A protein surface that mixes greasy side chains, charges and exposed backbone sets a binder an awkward problem: it must cover the nonpolar parts without stranding polar groups away from water. This site, on a pyridoxamine 5'-phosphate oxidase family protein from Halobacteriales, had all three, spread over a short helix, its flanking loops and nearby strands.

The target sequence: MGDTDSHRLDDDALDAVLSTGGVGVLAFASGADDPPHSVPVSYGYDAETESLFFRLAVGGDSTKAELLDAPATFTVYREGEDGYESVVAQGQLESIAEEDVDPSVLDGLSRVDIPLFDAFERDTREIQFEFVRLDAADATGKRTLE

The starting binder, a helical minibinder of 68 residues: SKEKEELKKEIKKEIKKVKKEVEKMPPKYKEYKDVMKKILKRAKTKDLSVSKLEHLLSVVELALRRLQ

Here is the predicted structure of the unmutated complex.
Amino acid sequence: MGDTDSHRLDDDALDAVLSTGGVGVLAFASGADDPPHSVPVSYGYDAETESLFFRLAVGGDSTKAELLDAPATFTVYREGEDGYESVVAQGQLESIAEEDVDPSVLDGLSRVDIPLFDAFERDTREIQFEFVRLDAADATGKRTLE
Amino acid sequence: SKEKEELKKEIKKEIKKVKKEVEKMPPKYKEYKDVMKKILKRAKTKDLSVSKLEHLLSVVELALRRLQ
């Protein structure tokens, strides 16, 4: 076994992982002795602003509104050509309120690809979705070799 | 699949309806109108996935709700 693992992704590799978009996990703190609250989420990434964007369903059994602006950890991984690659970003979620939407925010949202889990169901269009942003400038990534 | 193609056609019909609504917007919303028209033009691009089409439609709908 001659190969030495490179554990850290450089900025270009980190951007490449995040620019794939898709599904990752948001995790939120819980009380002592409770497991964290974790939800799978669709995400997109805008490298120009180093921002992650999420579409979060609100209400019912969905994400509670108070979590839209909570501290969170985002994790995503994929199997790349050189082994598994993962990225972790953490910080304060920032919901994008309707009154704060301006043409620049709209343009940024259009640049990302945020897929839906259930794109086939018309009923998903009746669910209230909120766009949420997470600053990814200090995100870290790791790679393992097979 | 046939189901994805039928959903894609339905989303494209909604995009046409939304495009007409955007074109009727008053001049005071010019910047929003210009961005939404750019997004809707991109949604006409061949070979977009259902997921991407639905995303672009949702972004335009967010803007329309903002302006109501």

All structures and binding effects here were predicted by computer, not observed in experiments. Each design was built from and compared with the template, meaning the best binder up to that point. Residues numbered above 68 belong to the target, and the rest to the binder unless stated otherwise.

The first design carried H55->N, in the binder's third helix, and its predicted engagement with the target was impaired. Histidine had hydrogen-bonded to the backbone of L109 and V112 while resting against V112, I114 and F131. The smaller asparagine only grazed its surroundings, and L62 also lost touch with V101 and F131. The starting binder remained the template.

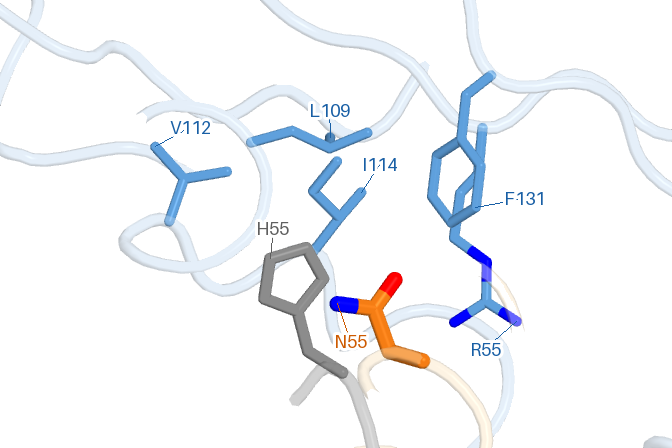
H55->N, with the old side chain in gray, the new one in orange and target residues R55, L109, V112, I114 and F131 in blue. Dashes in these pictures mark polar contacts in a single prediction; the description keeps to bonds found in a majority of the models.

Consider L62->I, farther along that helix. Predicted affinity rose greatly. Leucine had leaned on V101 and F131, whereas isoleucine kept F131 and met I96 and A97 instead. R66 also gained a salt bridge to D100, though a few contacts elsewhere lapsed. Isoleucine branches closer to the backbone, so its shape probably suited this nonpolar patch better. This design became the template.

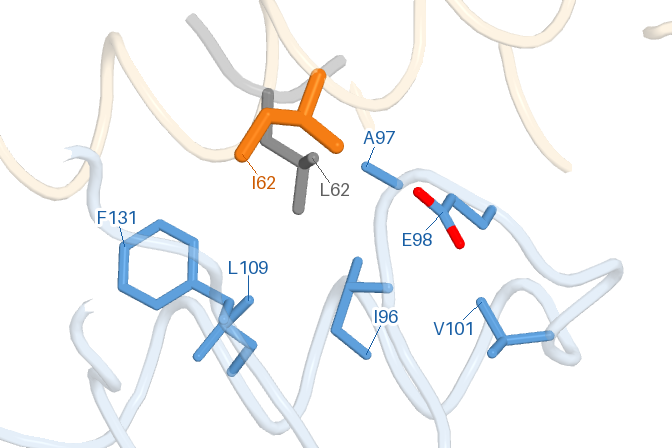
L62->I beside target residues I96, A97, V101 and F131.

So, H55->N versus the new template: the variant was predicted to bind far more weakly. Asparagine formed hydrogen bonds to the target's R55 and the backbone of L109 and V112, but gave up histidine's contact with I114 and F131. The added polar bonds apparently could not replace the fit of the ring.

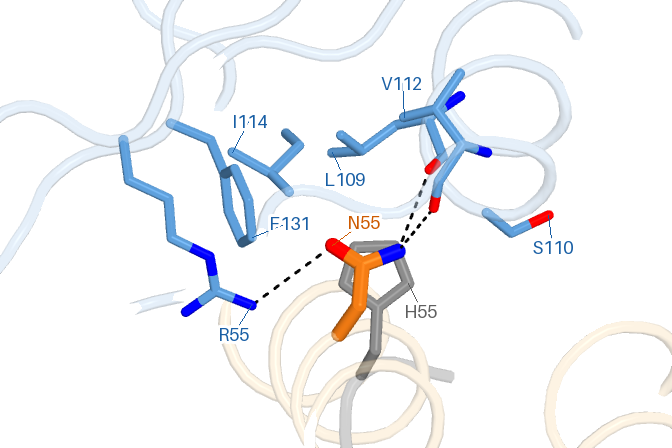
H55->N among target residues R55, L109, V112, I114 and F131.

The binder bearing E31->P, in the second helix, performed about like the template in the predictions. Proline lay against P103 just as glutamate had, which suggests that this contact did not need a charge. The mutation was not kept.

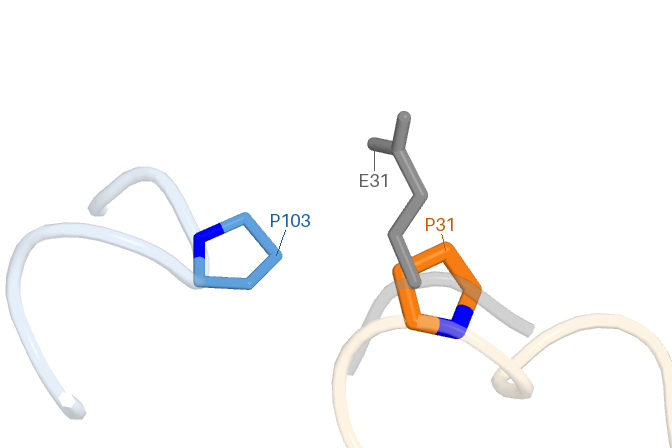
E31->P next to target residue P103.

Introducing V59->L into the third helix lowered the computed affinity. Valine had touched L109, and leucine reached L106, S110 and F131 as well. Its neighbors gained some contacts, but Y32 lost L106, S58 lost F131, and the salt bridge from R66 to D100 broke. The extra bulk may have unsettled an already close fit.

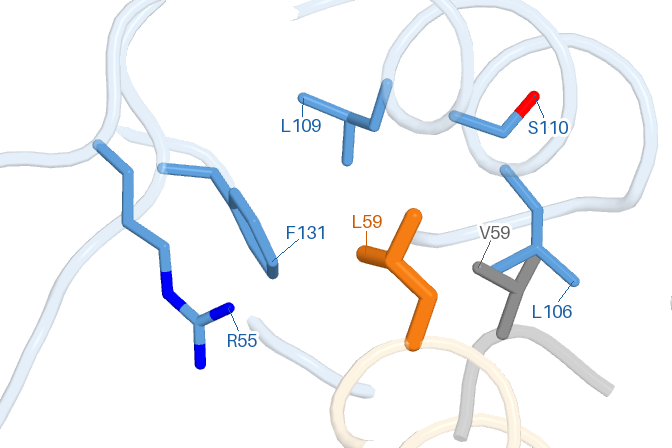
V59->L with target residues L106, L109, S110 and F131.

Due to V59->Q, the modelled interaction was severely undermined. The variant could not be placed reliably on the target, so its contacts were unknown. Glutamine is longer and more polar than valine, plausibly a poor match for a nonpolar spot against L109.

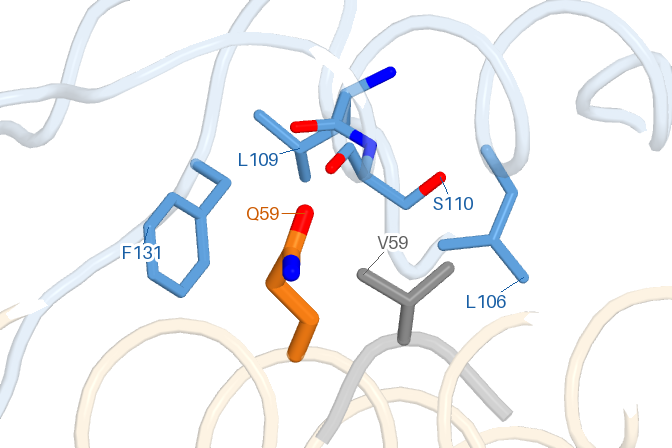
V59->Q near target residues L106, L109, S110 and F131.

When the binder took on A63->L, late in the third helix, its expected engagement was badly impaired. Alanine and leucine both sat against L106, and nothing else changed in the contacts, leaving the drop unexplained.

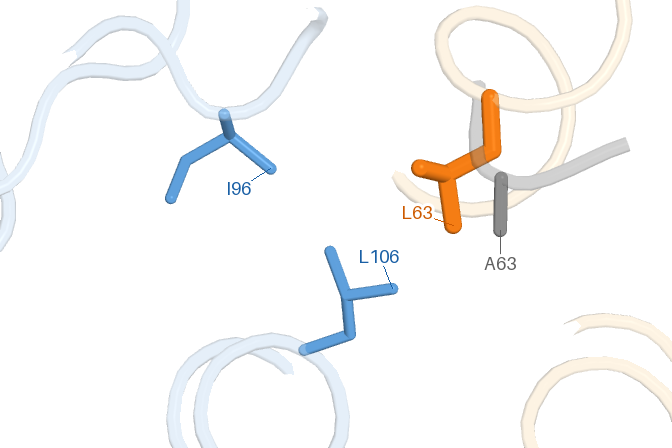
A63->L alongside target residues I96 and L106.

Consider R42->F, in the second helix. Relative to the template, predicted affinity fell sharply. Arginine had formed a salt bridge with D107 and a hydrogen bond with S110. No trustworthy arrangement emerged for the variant, but a phenyl ring can supply neither bond, a likely reason for the loss.

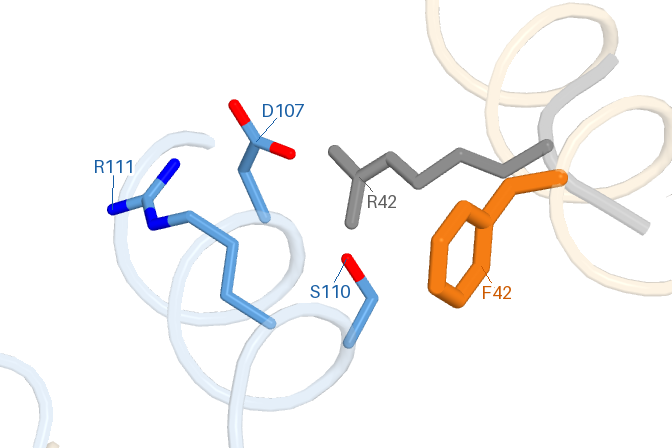
R42->F, with the variant laid onto the template's pose beside target residues D107, S110 and R111.

Then came H55->Y versus the template: the variant bound much more weakly in the model. Tyrosine retained the hydrogen bond to the L109 backbone and the contacts with I114 and F131, and also pressed against L109, V112 and the target's R55. Those contacts alone did not account for the result, though the larger ring may have been hard to accommodate.

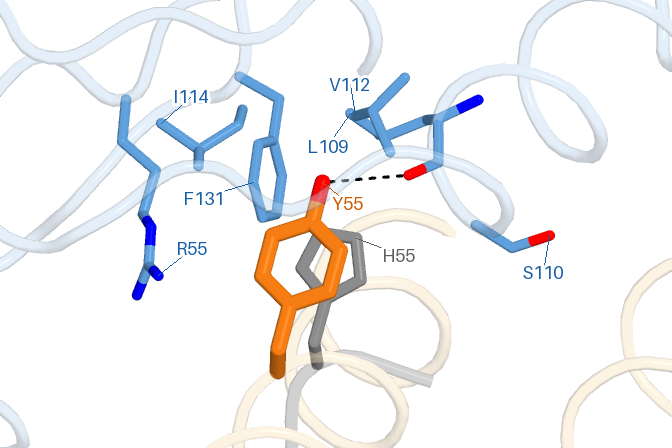
H55->Y surrounded by target residues R55, L109, V112, I114 and F131.

The binder bearing K33->L, in the second helix, was predicted to outperform the template. Neither residue made lasting contact with the target. Elsewhere, V59 picked up L106 and R66 bonded to the A97 backbone, while Y32 lost its bond to the V101 backbone and E31 approached the similarly charged D102. These mixed changes offered no clear explanation, although leucine might have steadied the binder's own helices. The design became the template, now carrying L62->I + K33->L.

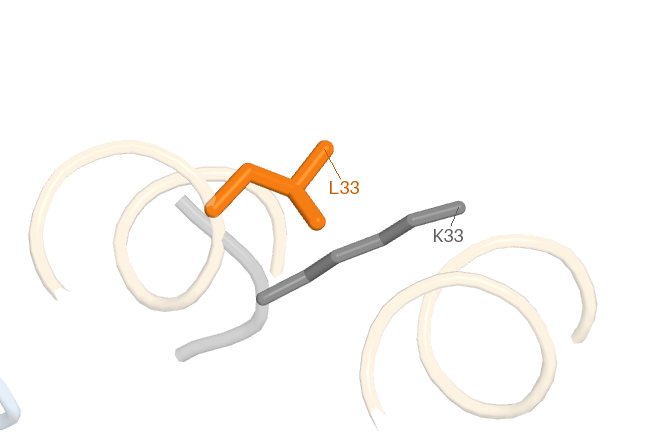
K33->L, with no target residue close enough to be drawn.

Introducing H55->N into this template lowered its predicted affinity steeply. Histidine had bonded to the L109 backbone and nestled against L109 and F131, while asparagine touched only the target's R55. Taken with the tyrosine result, this suggested a site sensitive to histidine's particular size and bonding geometry.

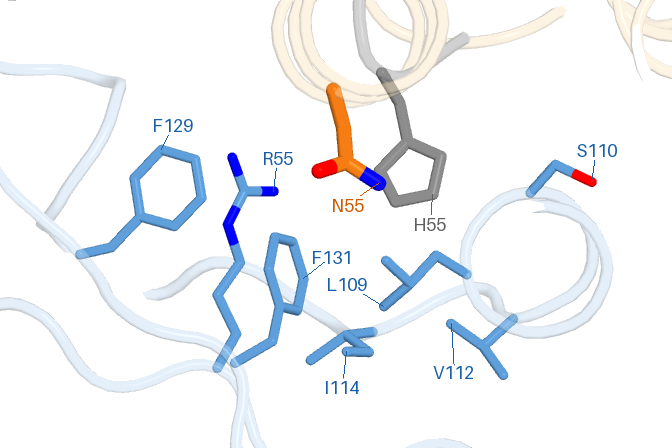
H55->N with target residues R55, L109, V112, I114, F129 and F131.

Due to E31->Y, the computed interaction was greatly weakened. Tyrosine kept the contact with P103, added S104 and removed the negative charge near D102, all of which looked harmless or helpful. However, V35 parted from P103 and V59 from L106. Since the compact proline had been tolerated on the earlier template, the trouble was perhaps bulk that displaced other side chains.

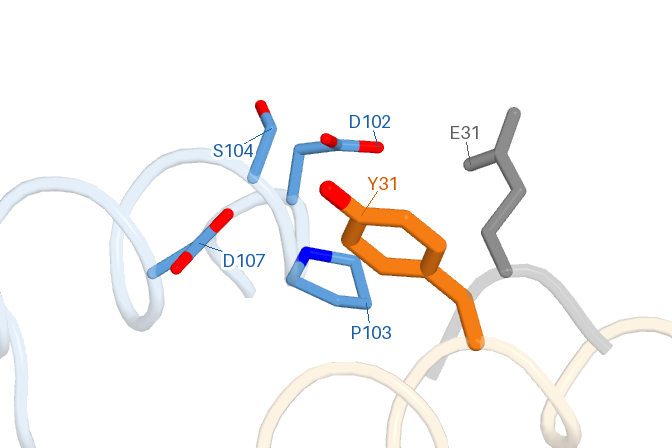
E31->Y beside target residues D102, P103, S104 and D107.

When the binder took on E21->V, its predicted engagement was essentially preserved. This position, in the first helix, had no persistent contact with the target before or after. R66 lost its bond to the A97 backbone at no evident cost, and the template stayed as it was.

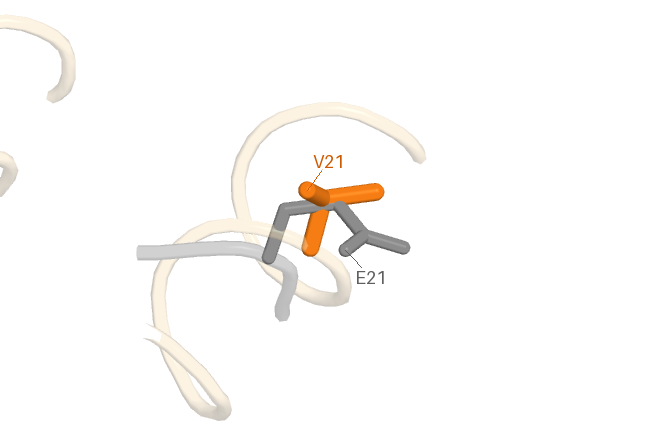
E21->V, with no target residue near enough to appear.

Consider K52->R, early in the third helix. Modelled affinity was lowered. Both side chains hydrogen-bonded to the backbone of S110 and V112, but only lysine also formed a salt bridge with D113. Its compact charged tip may have served all these partners at once in a way that arginine's broad, flat group could not.

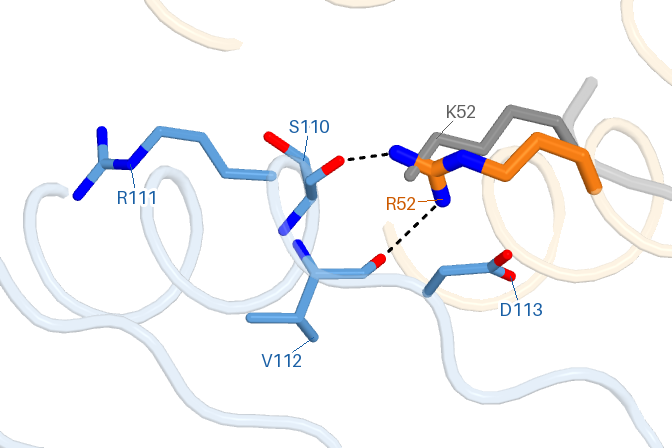
K52->R with target residues S110, R111, V112 and D113.

So, A63->L versus the template that now included L33: they were predicted to bind about equally. Alanine only brushed L106 here, and leucine made fuller contact. Y32 regained its bond to the V101 backbone, while R66 lost its bond to A97. A little more room might explain why a previously costly mutation was tolerated, but it was not carried forward.

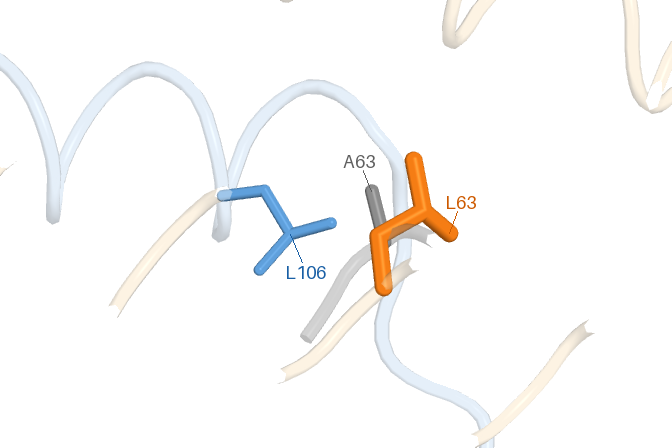
A63->L next to target residue L106.

The binder bearing I39->T, in the second helix, fell far short of the template in predicted binding. Isoleucine had rested on S110, which threonine scarcely reached. Despite some new contacts elsewhere, K52 lost its bond to the S110 backbone and H55 its packing against L109. The larger, nonpolar side chain probably helped seat this whole region.

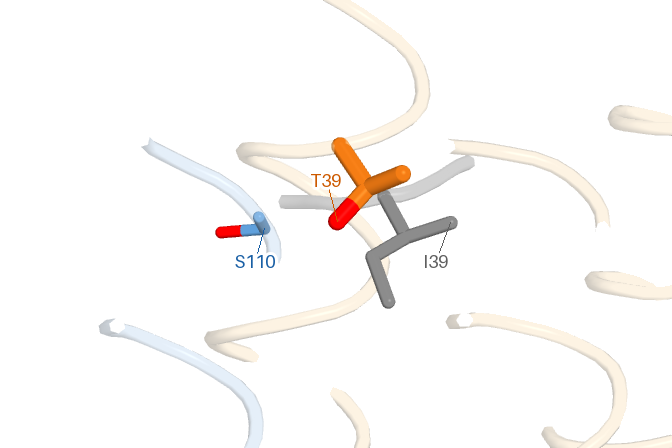
I39->T beside target residue S110.

Introducing K38->T, one position earlier, greatly lowered the expected affinity. Lysine had formed a salt bridge with D107, despite lying near the positive R111. Threonine made no stable contact, and the binder shifted on the target, bringing M36 and I39 onto L106 while H55 lost its packing on L109 and R66 its bond to the E99 backbone. The salt bridge may have helped hold the binder in register.

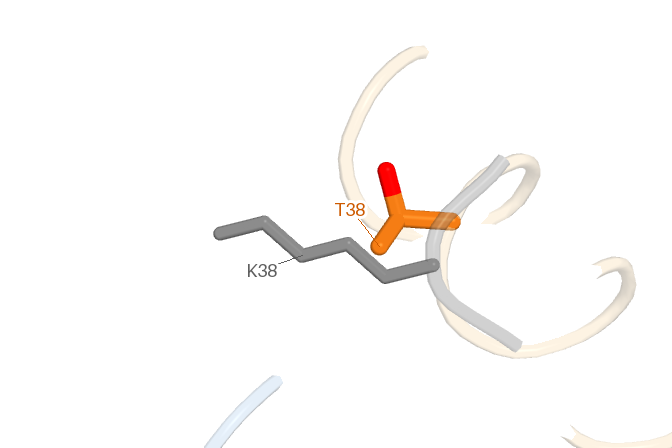
K38->T, with the old binder laid onto the new pose and no target residue close enough to be drawn.

The best design overall carried L62->I + K33->L. It was predicted to bind far better than the starting binder, with a confidently modelled interface.

Its sequence: SKEKEELKKEIKKEIKKVKKEVEKMPPKYKEYLDVMKKILKRAKTKDLSVSKLEHLLSVVEIALRRLQ

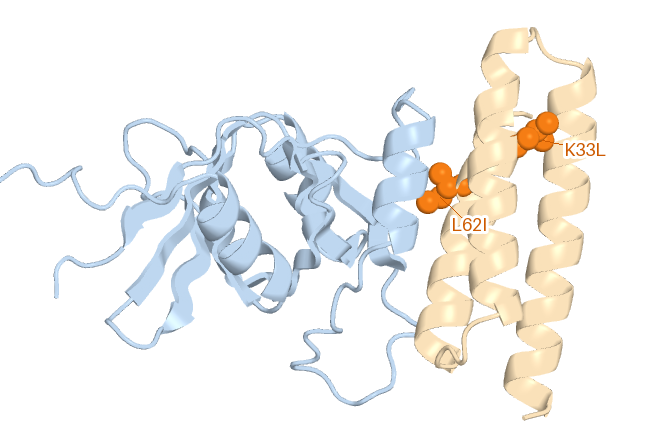
The final complex, with the target in pale blue, the binder in pale orange and the side chains from L62->I + K33->L as orange spheres.

For this target, the predictions favored a closely fitted nonpolar core built from the binder's second and third helices. Y32 and V35 covered P103 and L106, I39 and L56 rested on S110, and V59 met L106, L109 and S110. Isoleucine at 62, against I96 and F131, gave the largest predicted gain. Histidine at 55 combined a backbone hydrogen bond with ring packing, and was preferred to both asparagine and tyrosine. Leucine at 33 helped without steady contact with the target.

Around that core, the predictions favored long, positive side chains: lysine at 38 for D107, arginine at 42 for S110, and lysine at 52 for D113 and the nearby backbone. R66 held the backbone of the loop from I96 to E99, though no substitute was tested. The changes to avoid were removing the charges at 38 and 42, swapping K52 for arginine, putting a small polar residue at 39, and adding bulk at 31 or 59. Leucine at 63 was neutral at best. Additional contacts often came with weaker predicted binding, so a side chain's fit with its neighbors appeared to matter more than how much of the target it touched.